The target is a WYL domain-containing protein from Geomicrobium.

Target sequence: MIGYVLQHSLSSGKPVSIIYEAKDGILSQRRVTVRRMDENTALVWCHYKRAVRTLKIANILSAEKQKEYA

Starting antibody Fv, numbered sequentially along each chain: VH: EVQLVESGPALVKPTQTLTLTCSFSGFSLSTSDVYPSWIRQPPGKALEWLALILTLGSLTYITYSSSLKTRLTISKDTSKSQVVLTMTNMDPVDTATYYCARLQMREGRILHNYDLWGRGTLVTVSS VL: QPVLTQPPSASGTPGQRVTISCSGSSSNLGDLGVSWYQQVPGTAPKLLIYGNDKRASGVPDRFSGSKSATSASLAISGLQSEDEADYYCAAADSSPKAGTVFGGGTKLTVL

Backbone model:
Amino acid sequence: MIGYVLQHSLSSGKPVSIIYEAKDGILSQRRVTVRRMDENTALVWCHYKRAVRTLKIANILSAEKQKEYA
Amino acid sequence: EVQLVESGPALVKPTQTLTLTCSFSGFSLSTSDVYPSWIRQPPGKALEWLALILTLGSLTYITYSSSLKTRLTISKDTSKSQVVLTMTNMDPVDTATYYCARLQMREGRILHNYDLWGRGTLVTVSS
Amino acid sequence: QPVLTQPPSASGTPGQRVTISCSGSSSNLGDLGVSWYQQVPGTAPKLLIYGNDKRASGVPDRFSGSKSATSASLAISGLQSEDEADYYCAAADSSPKAGTVFGGGTKLTVL
């Protein structure tokens, strides 16, 4: 389920929203675009921080495609 | 006054599906600092965590006990101030008091701090 | 083989200090810490301690918590007859994320 959303971001170049648990246990919602991924990690563009980050896929708790309204 | 009240059948036959409702008052399910959970306790035995539903921003994370995940479903109805747990294929070993409880996030973290519990509801599974 | 191990029982006399241990892996007893619950028979659990050593609202100072790398402790000083209850530790489960694991519980008897 999370993998399908991440793969959609990778193939389409569109952003997705995630809940991510950082190594210090802090949970946050992030808007990211997936640039590359393997079975364990995702290289993403973090839209709010304007930076590339490597995220552990195991630490992505939830992922959802961006809702598109007018 | 903030409180949680569990409701559901006291007796269930083996193989039936259990549906439990947690009704809460004195706060809104849409607040970001309230995360409903279900925990059970067989008579004379330890507490066992079952499920959590967590909303952060626009996203929801639902998670279940690894050993029971194929049998559990949790849902939230904010308009009714209710959280519902279903558990399929009930067995006599599932006889327990079922609690709903509130988890609060502290400084962005889950510290496993269930600070509000319902009174619990005893569910007996017997043929 | 429980993830969190507690002694099944403990005892003390009024006025004494009693400790209850909770042993687990360094991952379960990591940065998110340990919480402790009191359960008087026939009632729901009550949160005593979270984050290893922080008292929940309304909990008397005589309840305190501490943690080492693989063990946590609940201490009750000035033991009172109403402290007779079951005590549970809790921590993060190794899976799933945000899942909770409880210890097996300790029955405290006040002699």

All structures and effects on binding described here are computed predictions, and none has been tested by experiment.

The first mutant makes two replacements in heavy-chain CDR-H2, L to V at position 56 and L to H at position 59. L56 rests on target I19 and L27, while L59 lies across target S17, I18, I19, Q29, S62, A63 and E64. The pair ranks far worse than the start, and no reliable complex emerges. Valine shortens one hydrophobic side chain and histidine makes the other polar, so either could spoil the fit around target I19.

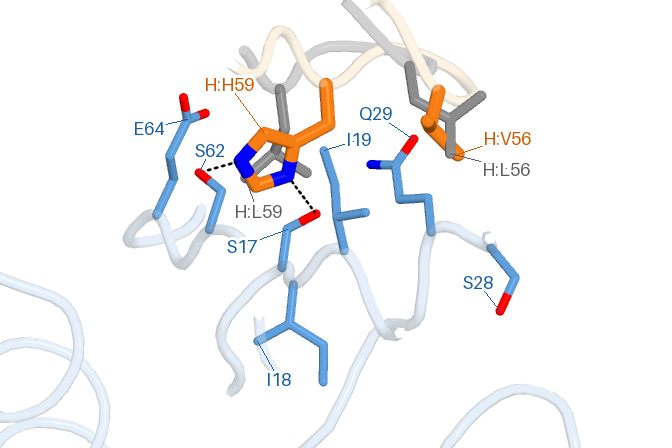
Heavy-chain L to V at 56 and L to H at 59 near target I19, Q29 and S62, with old side chains gray, new ones orange and target residues blue. Here and below, any dashes link polar atoms that lie close in one sampled model; the discussion ignores those that don't recur across predictions.

Again from the start, the heavy chain takes G to A at position 57 and L to Y at position 59. G57 only grazes target Q29, beside the broad patch that L59 covers. This mutant ranks much worse, with its placement on the target uncertain. Tyrosine may be too bulky, or the loop may need glycine's flexibility.

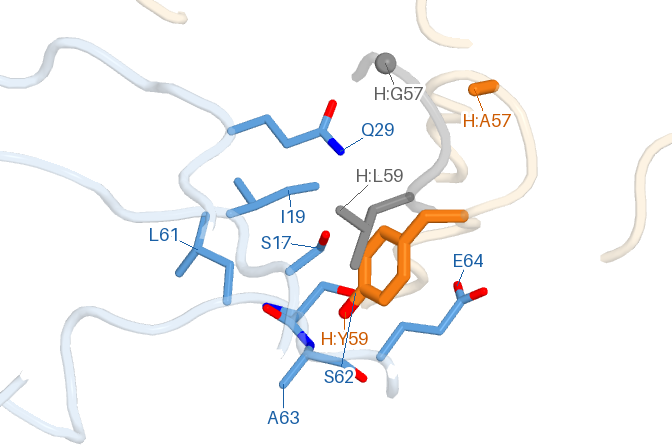
Heavy-chain G to A at 57 and L to Y at 59, overlaid on the earlier pose near target I19, Q29 and S62.

Heavy-chain L to Y at position 59 is next paired with Y to P at position 61, where the tyrosine lies against target L61. The result is far worse, again without a dependable pose. Proline removes an aromatic ring and constrains the backbone, but its effect cannot be separated from that of the change at 59.

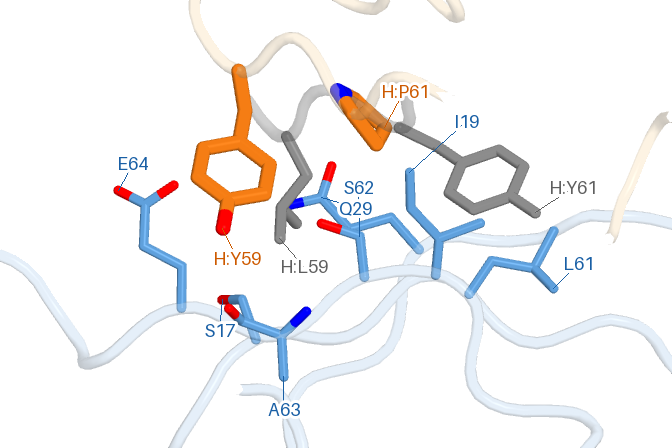
Heavy-chain L to Y at 59 and Y to P at 61, overlaid on the earlier pose near target I19, L61 and S62.

Another mutant combines heavy-chain L to M at position 59 with I to N at position 110 in CDR-H3. L59 covers the patch around target I19, and I110 leans on target L27. It ranks far below the start and yields no trustworthy pose. Methionine stays hydrophobic but loses leucine's branched shape, while asparagine brings a polar group to a nonpolar contact. Either could be costly.

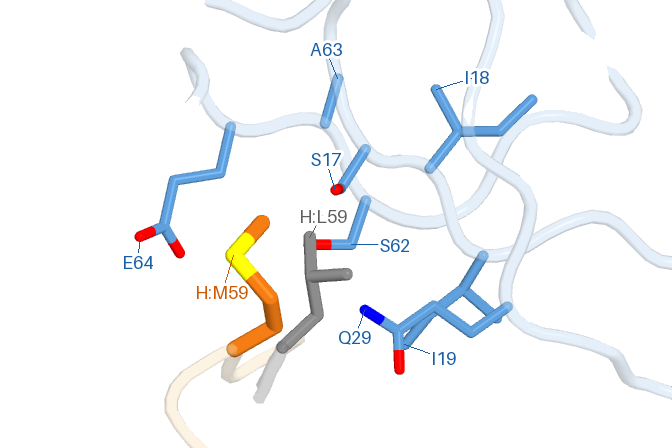
Heavy-chain L to M at 59, overlaid on the earlier pose near target S17, I19 and S62.

Heavy-chain L to Y at position 56 comes with light-chain D to N at position 31 in CDR-L1. L56 sits on target I19 and L27, and D31 just brushes target K23 and D24. The mutant ranks worse, so the start remains the best design so far. Y56 contacts target I19, S28 and Q29 and hydrogen-bonds to the backbone of L27, while N31 stays peripheral. Elsewhere, light-chain K97 loses its salt bridge to target E21, which may outweigh the added hydrogen bond.

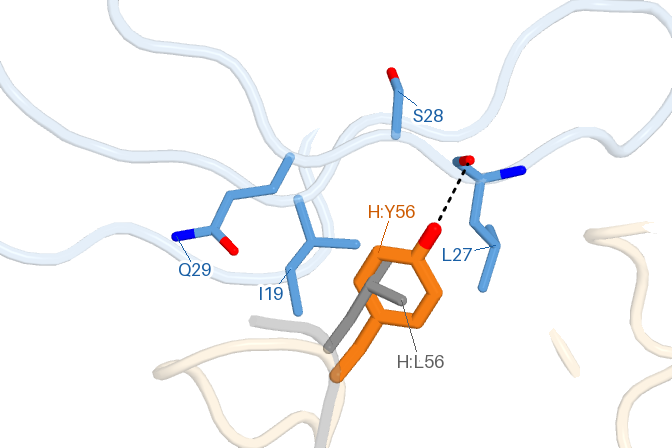
Heavy-chain L to Y at 56 with target I19, L27, S28 and Q29.

In light-chain CDR-L1, the next replacements are L to Y at position 32 and G to S at position 33. L32 hardly reaches target G25, and G33 has no consistent contact. This pair ranks better and is carried forward as the best design so far. Y32 hydrogen-bonds to target E21 and lies against E21, D24 and G25, while S33 grazes D24. In the heavy chain, the backbone hydrogen bond with target L27 moves from G108 to I110, and L111 gains contact with target I26. Tyrosine's ring and hydroxyl plausibly suit this acidic edge, although the credit belongs to the two replacements together.

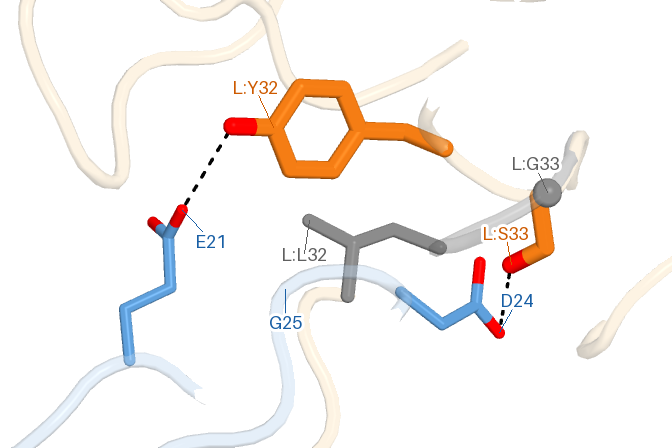
Light-chain L to Y at 32 and G to S at 33 with target E21, D24 and G25, the old binder overlaid on the new pose.

On this new background, heavy-chain L to Y at position 59 is tried alone, at the leucine spanning target S17 to I19 and S62 to E64. It ranks far worse, and the complex cannot be placed with confidence. This replacement is therefore damaging by itself, probably because a long, rigid ring cannot fit where leucine nestles between the target strands.

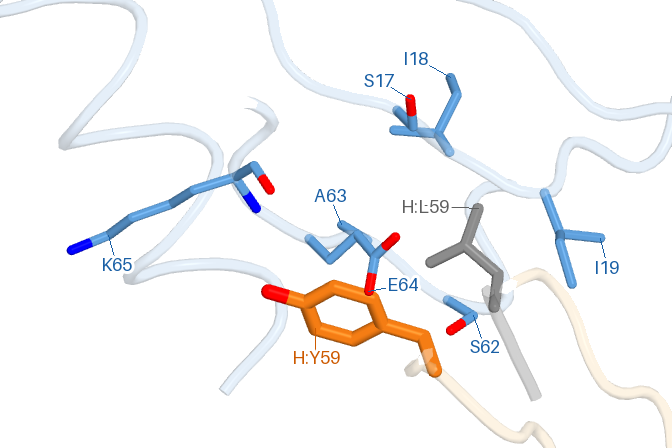
Heavy-chain L to Y at 59, overlaid on the earlier pose near target S17, I19, S62 and E64.

A single heavy-chain replacement, Y to E at position 61, changes the residue that rests on target L61. The ranking falls sharply and no reliable pose remains. A charged carboxylate is likely a poor substitute for a broad ring against leucine.

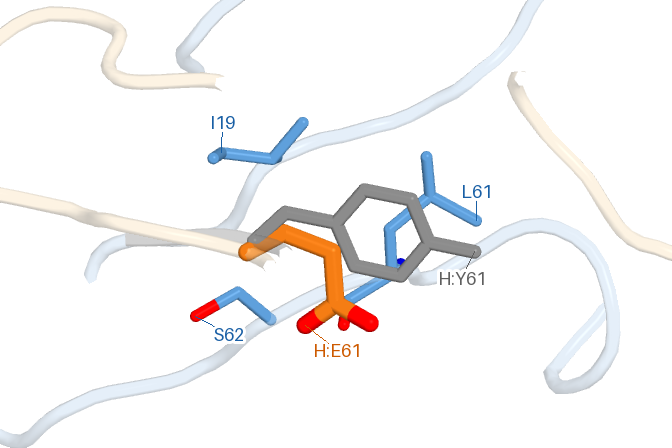
Heavy-chain Y to E at 61 with target I19, L61 and S62.

Heavy-chain S to R at position 58 is combined with light-chain Y to W at position 32. In the best design so far, S58 hydrogen-bonds to target E64, and Y32 bonds to E21 while covering D24 and G25. The combination ranks far worse. R58 merely skims target Q29, and W32 scarcely meets E21. Heavy-chain L59 loses target S62 and A63, and light-chain K97 loses its salt bridge, although heavy-chain L54 gains contact with target L27 and H112 bonds to target E21. Both replacements trade a hydroxyl for greater bulk, and either may unsettle the interface.

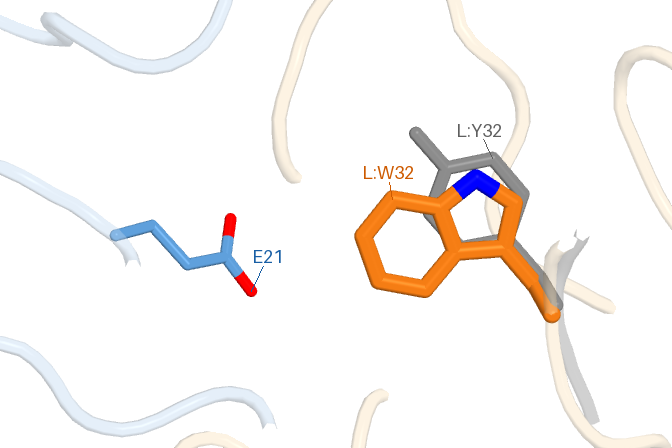
Light-chain Y to W at 32 with target E21, the old binder overlaid on the new pose.

In light-chain CDR-L3, the replacement is K to W at position 97. The lysine forms the salt bridge with target E21, hydrogen-bonds to N59 and lies along L61. Tryptophan ranks much worse. It makes a backbone hydrogen bond with target E21 and rests on L27, but the charge pairing and the contacts with N59 and L61 are gone. The site appears to want a flexible chain with a positive tip.

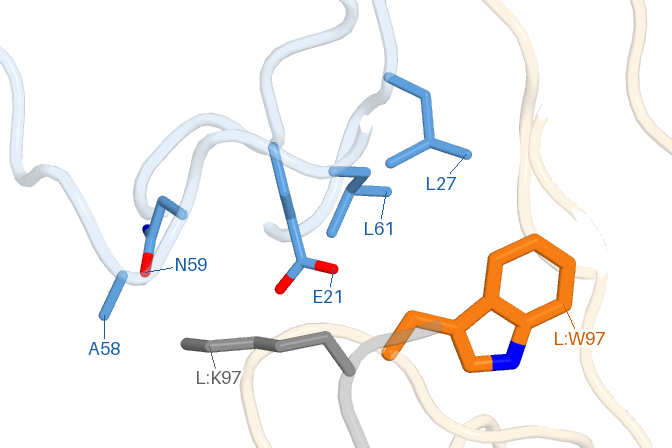
Light-chain K to W at 97 with target E21, L27, N59 and L61.

Heavy-chain Y to G at position 61 removes the side chain lying on target L61. This mutant ranks far below the best design so far. G61 has only glancing contact with target I19, L61 and S62, and light-chain Y32 no longer packs against target E21. Since glycine adds no charge, loss of the ring seems a likely cause shared with the glutamate mutant.

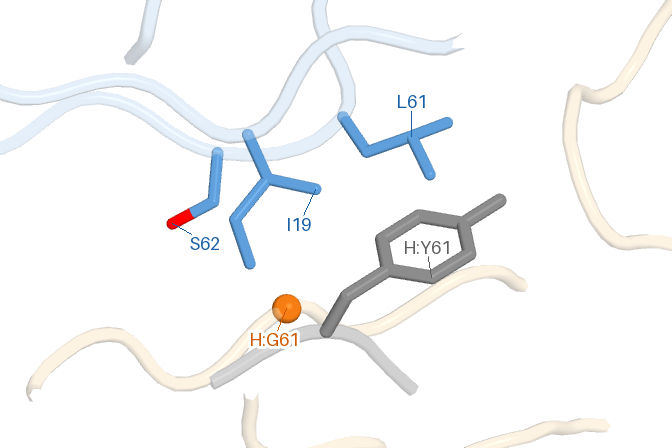
Heavy-chain Y to G at 61 with target I19, L61 and S62.

In CDR-H3, the heavy chain takes I to V at position 110, whose backbone hydrogen-bonds to that of target L27. Valine ranks better and joins the best design so far. It keeps the backbone bond and also packs against target L27, as heavy-chain L54 now does, while heavy-chain L56 and L59 lose contact with target Q29. Valine retains the branching that favors an extended backbone, and having one carbon fewer may let it settle more closely.

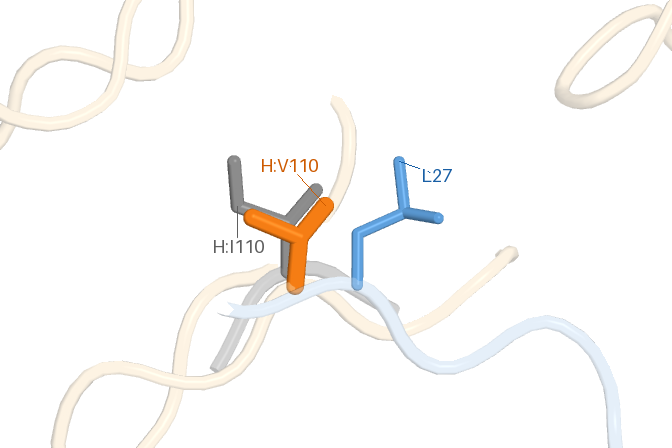
Heavy-chain I to V at 110 with target L27.

With V110 in place, heavy-chain Y to N at position 61 again alters the partner of target L61. The mutant ranks far worse. Asparagine still touches that leucine, so the contacts alone do not explain the drop. Taken with glutamate and glycine, it suggests that the size or aromatic surface of tyrosine matters.

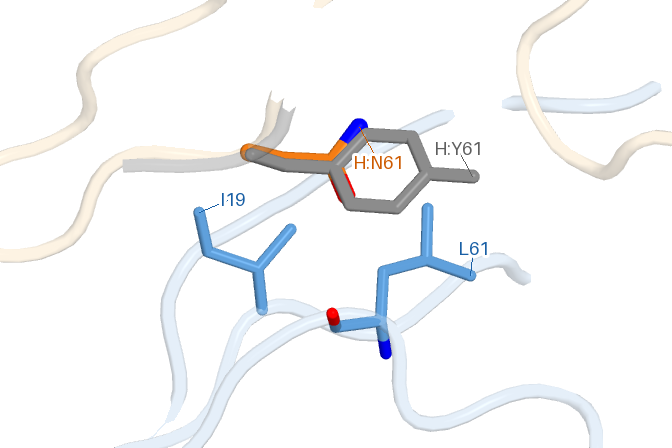
Heavy-chain Y to N at 61 with target I19 and L61.

Heavy-chain L to R at position 111 changes a residue that leans on target I26. The ranking is about the same, and leucine is kept. Arginine makes only slight contact with I26, suggesting that close packing from this position contributes little.

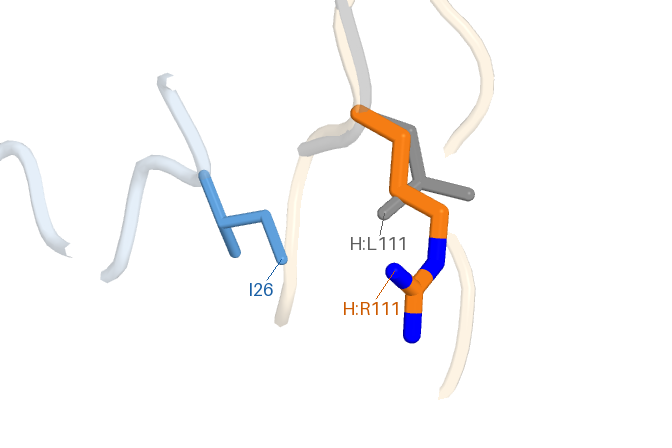
Heavy-chain L to R at 111 with target I26.

Nearby, heavy-chain R to L at position 109 replaces another residue lying on target I26. This mutant ranks roughly level with the best design so far, which keeps its arginine. Leucine preserves the contact, so the hydrocarbon part of either side chain probably suffices.

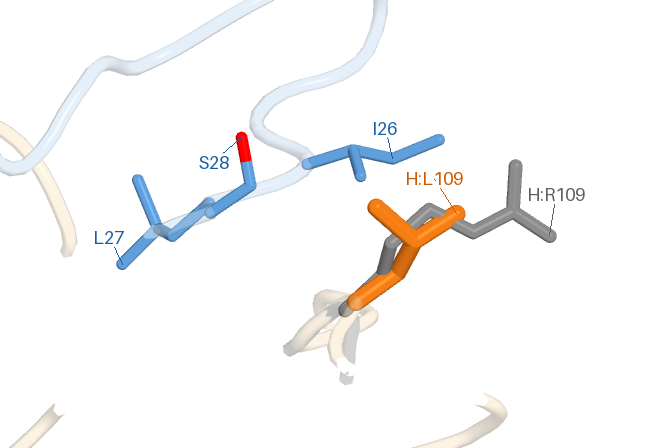
Heavy-chain R to L at 109 with target I26, L27 and S28.

Heavy-chain L to N at position 59 is paired with light-chain A to R at position 98. L59 covers target S17 to I19 and S62 to E64, while A98 lightly touches target E21 and L27. Together they rank far worse. N59 hydrogen-bonds to target S17, Q29 and S62 but no longer packs on A63 or E64. R98 forms a salt bridge with target E21, bonds to target N59 and rests on L61, while light-chain K97 loses its own bridge. Heavy-chain L54 gains target I19, but heavy-chain S58 and T60 lose their bonds to target E64 and S62. The new polar contacts apparently fail to repay those displaced, though neither replacement can be blamed alone.

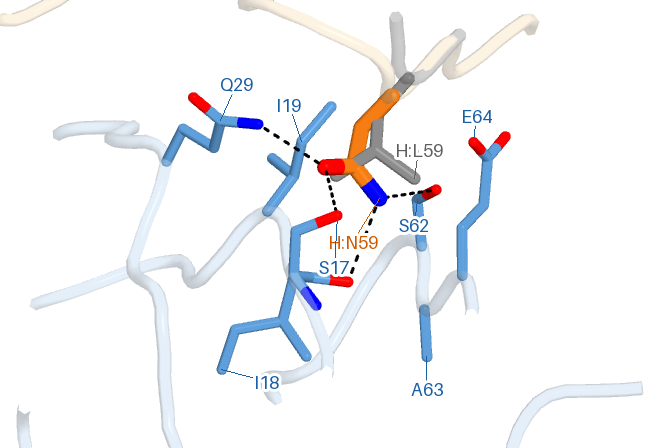
Heavy-chain L to N at 59 with target S17, I19, Q29 and S62.

The best design overall carries light-chain L to Y at position 32 and G to S at position 33, plus heavy-chain I to V at position 110. It ranks far better than the start, and its interface is predicted with confidence.

Final sequence: VH: EVQLVESGPALVKPTQTLTLTCSFSGFSLSTSDVYPSWIRQPPGKALEWLALILTLGSLTYITYSSSLKTRLTISKDTSKSQVVLTMTNMDPVDTATYYCARLQMREGRVLHNYDLWGRGTLVTVSS VL: QPVLTQPPSASGTPGQRVTISCSGSSSNLGDYSVSWYQQVPGTAPKLLIYGNDKRASGVPDRFSGSKSATSASLAISGLQSEDEADYYCAAADSSPKAGTVFGGGTKLTVL

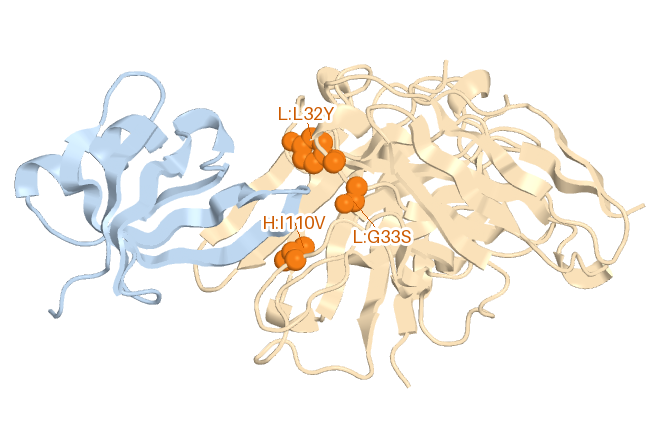
The final complex, with the target pale blue, the binder pale orange and side chains that differ from the start as orange spheres.

On this target, the predictions favor hydrophobic side chains fitted closely to the exposed strands. Heavy-chain L59 covers the patch around target I19 and S62, flanked by L56 and by hydrogen bonds from S58 to target E64 and from T60 to target S62. Every mutant altering L59 ranks far worse, though only tyrosine is tried alone. Target L61 favors the ring of heavy-chain Y61 over glutamate, glycine or asparagine. Target L27 is best served by a compact valine at heavy-chain 110, with its backbone hydrogen bond intact. Heavy-chain 109 and 111, beside target I26, each accept leucine or arginine.

At the acidic edge, the predictions favor light-chain K97 and Y32 engaging target E21, with S33 hydrogen-bonding to target D24 in the final model. They argue against a bulky ring at heavy-chain 59, loss of the ring at heavy-chain 61, and changes that break the salt bridge of light-chain K97, even when new hydrogen bonds appear in exchange.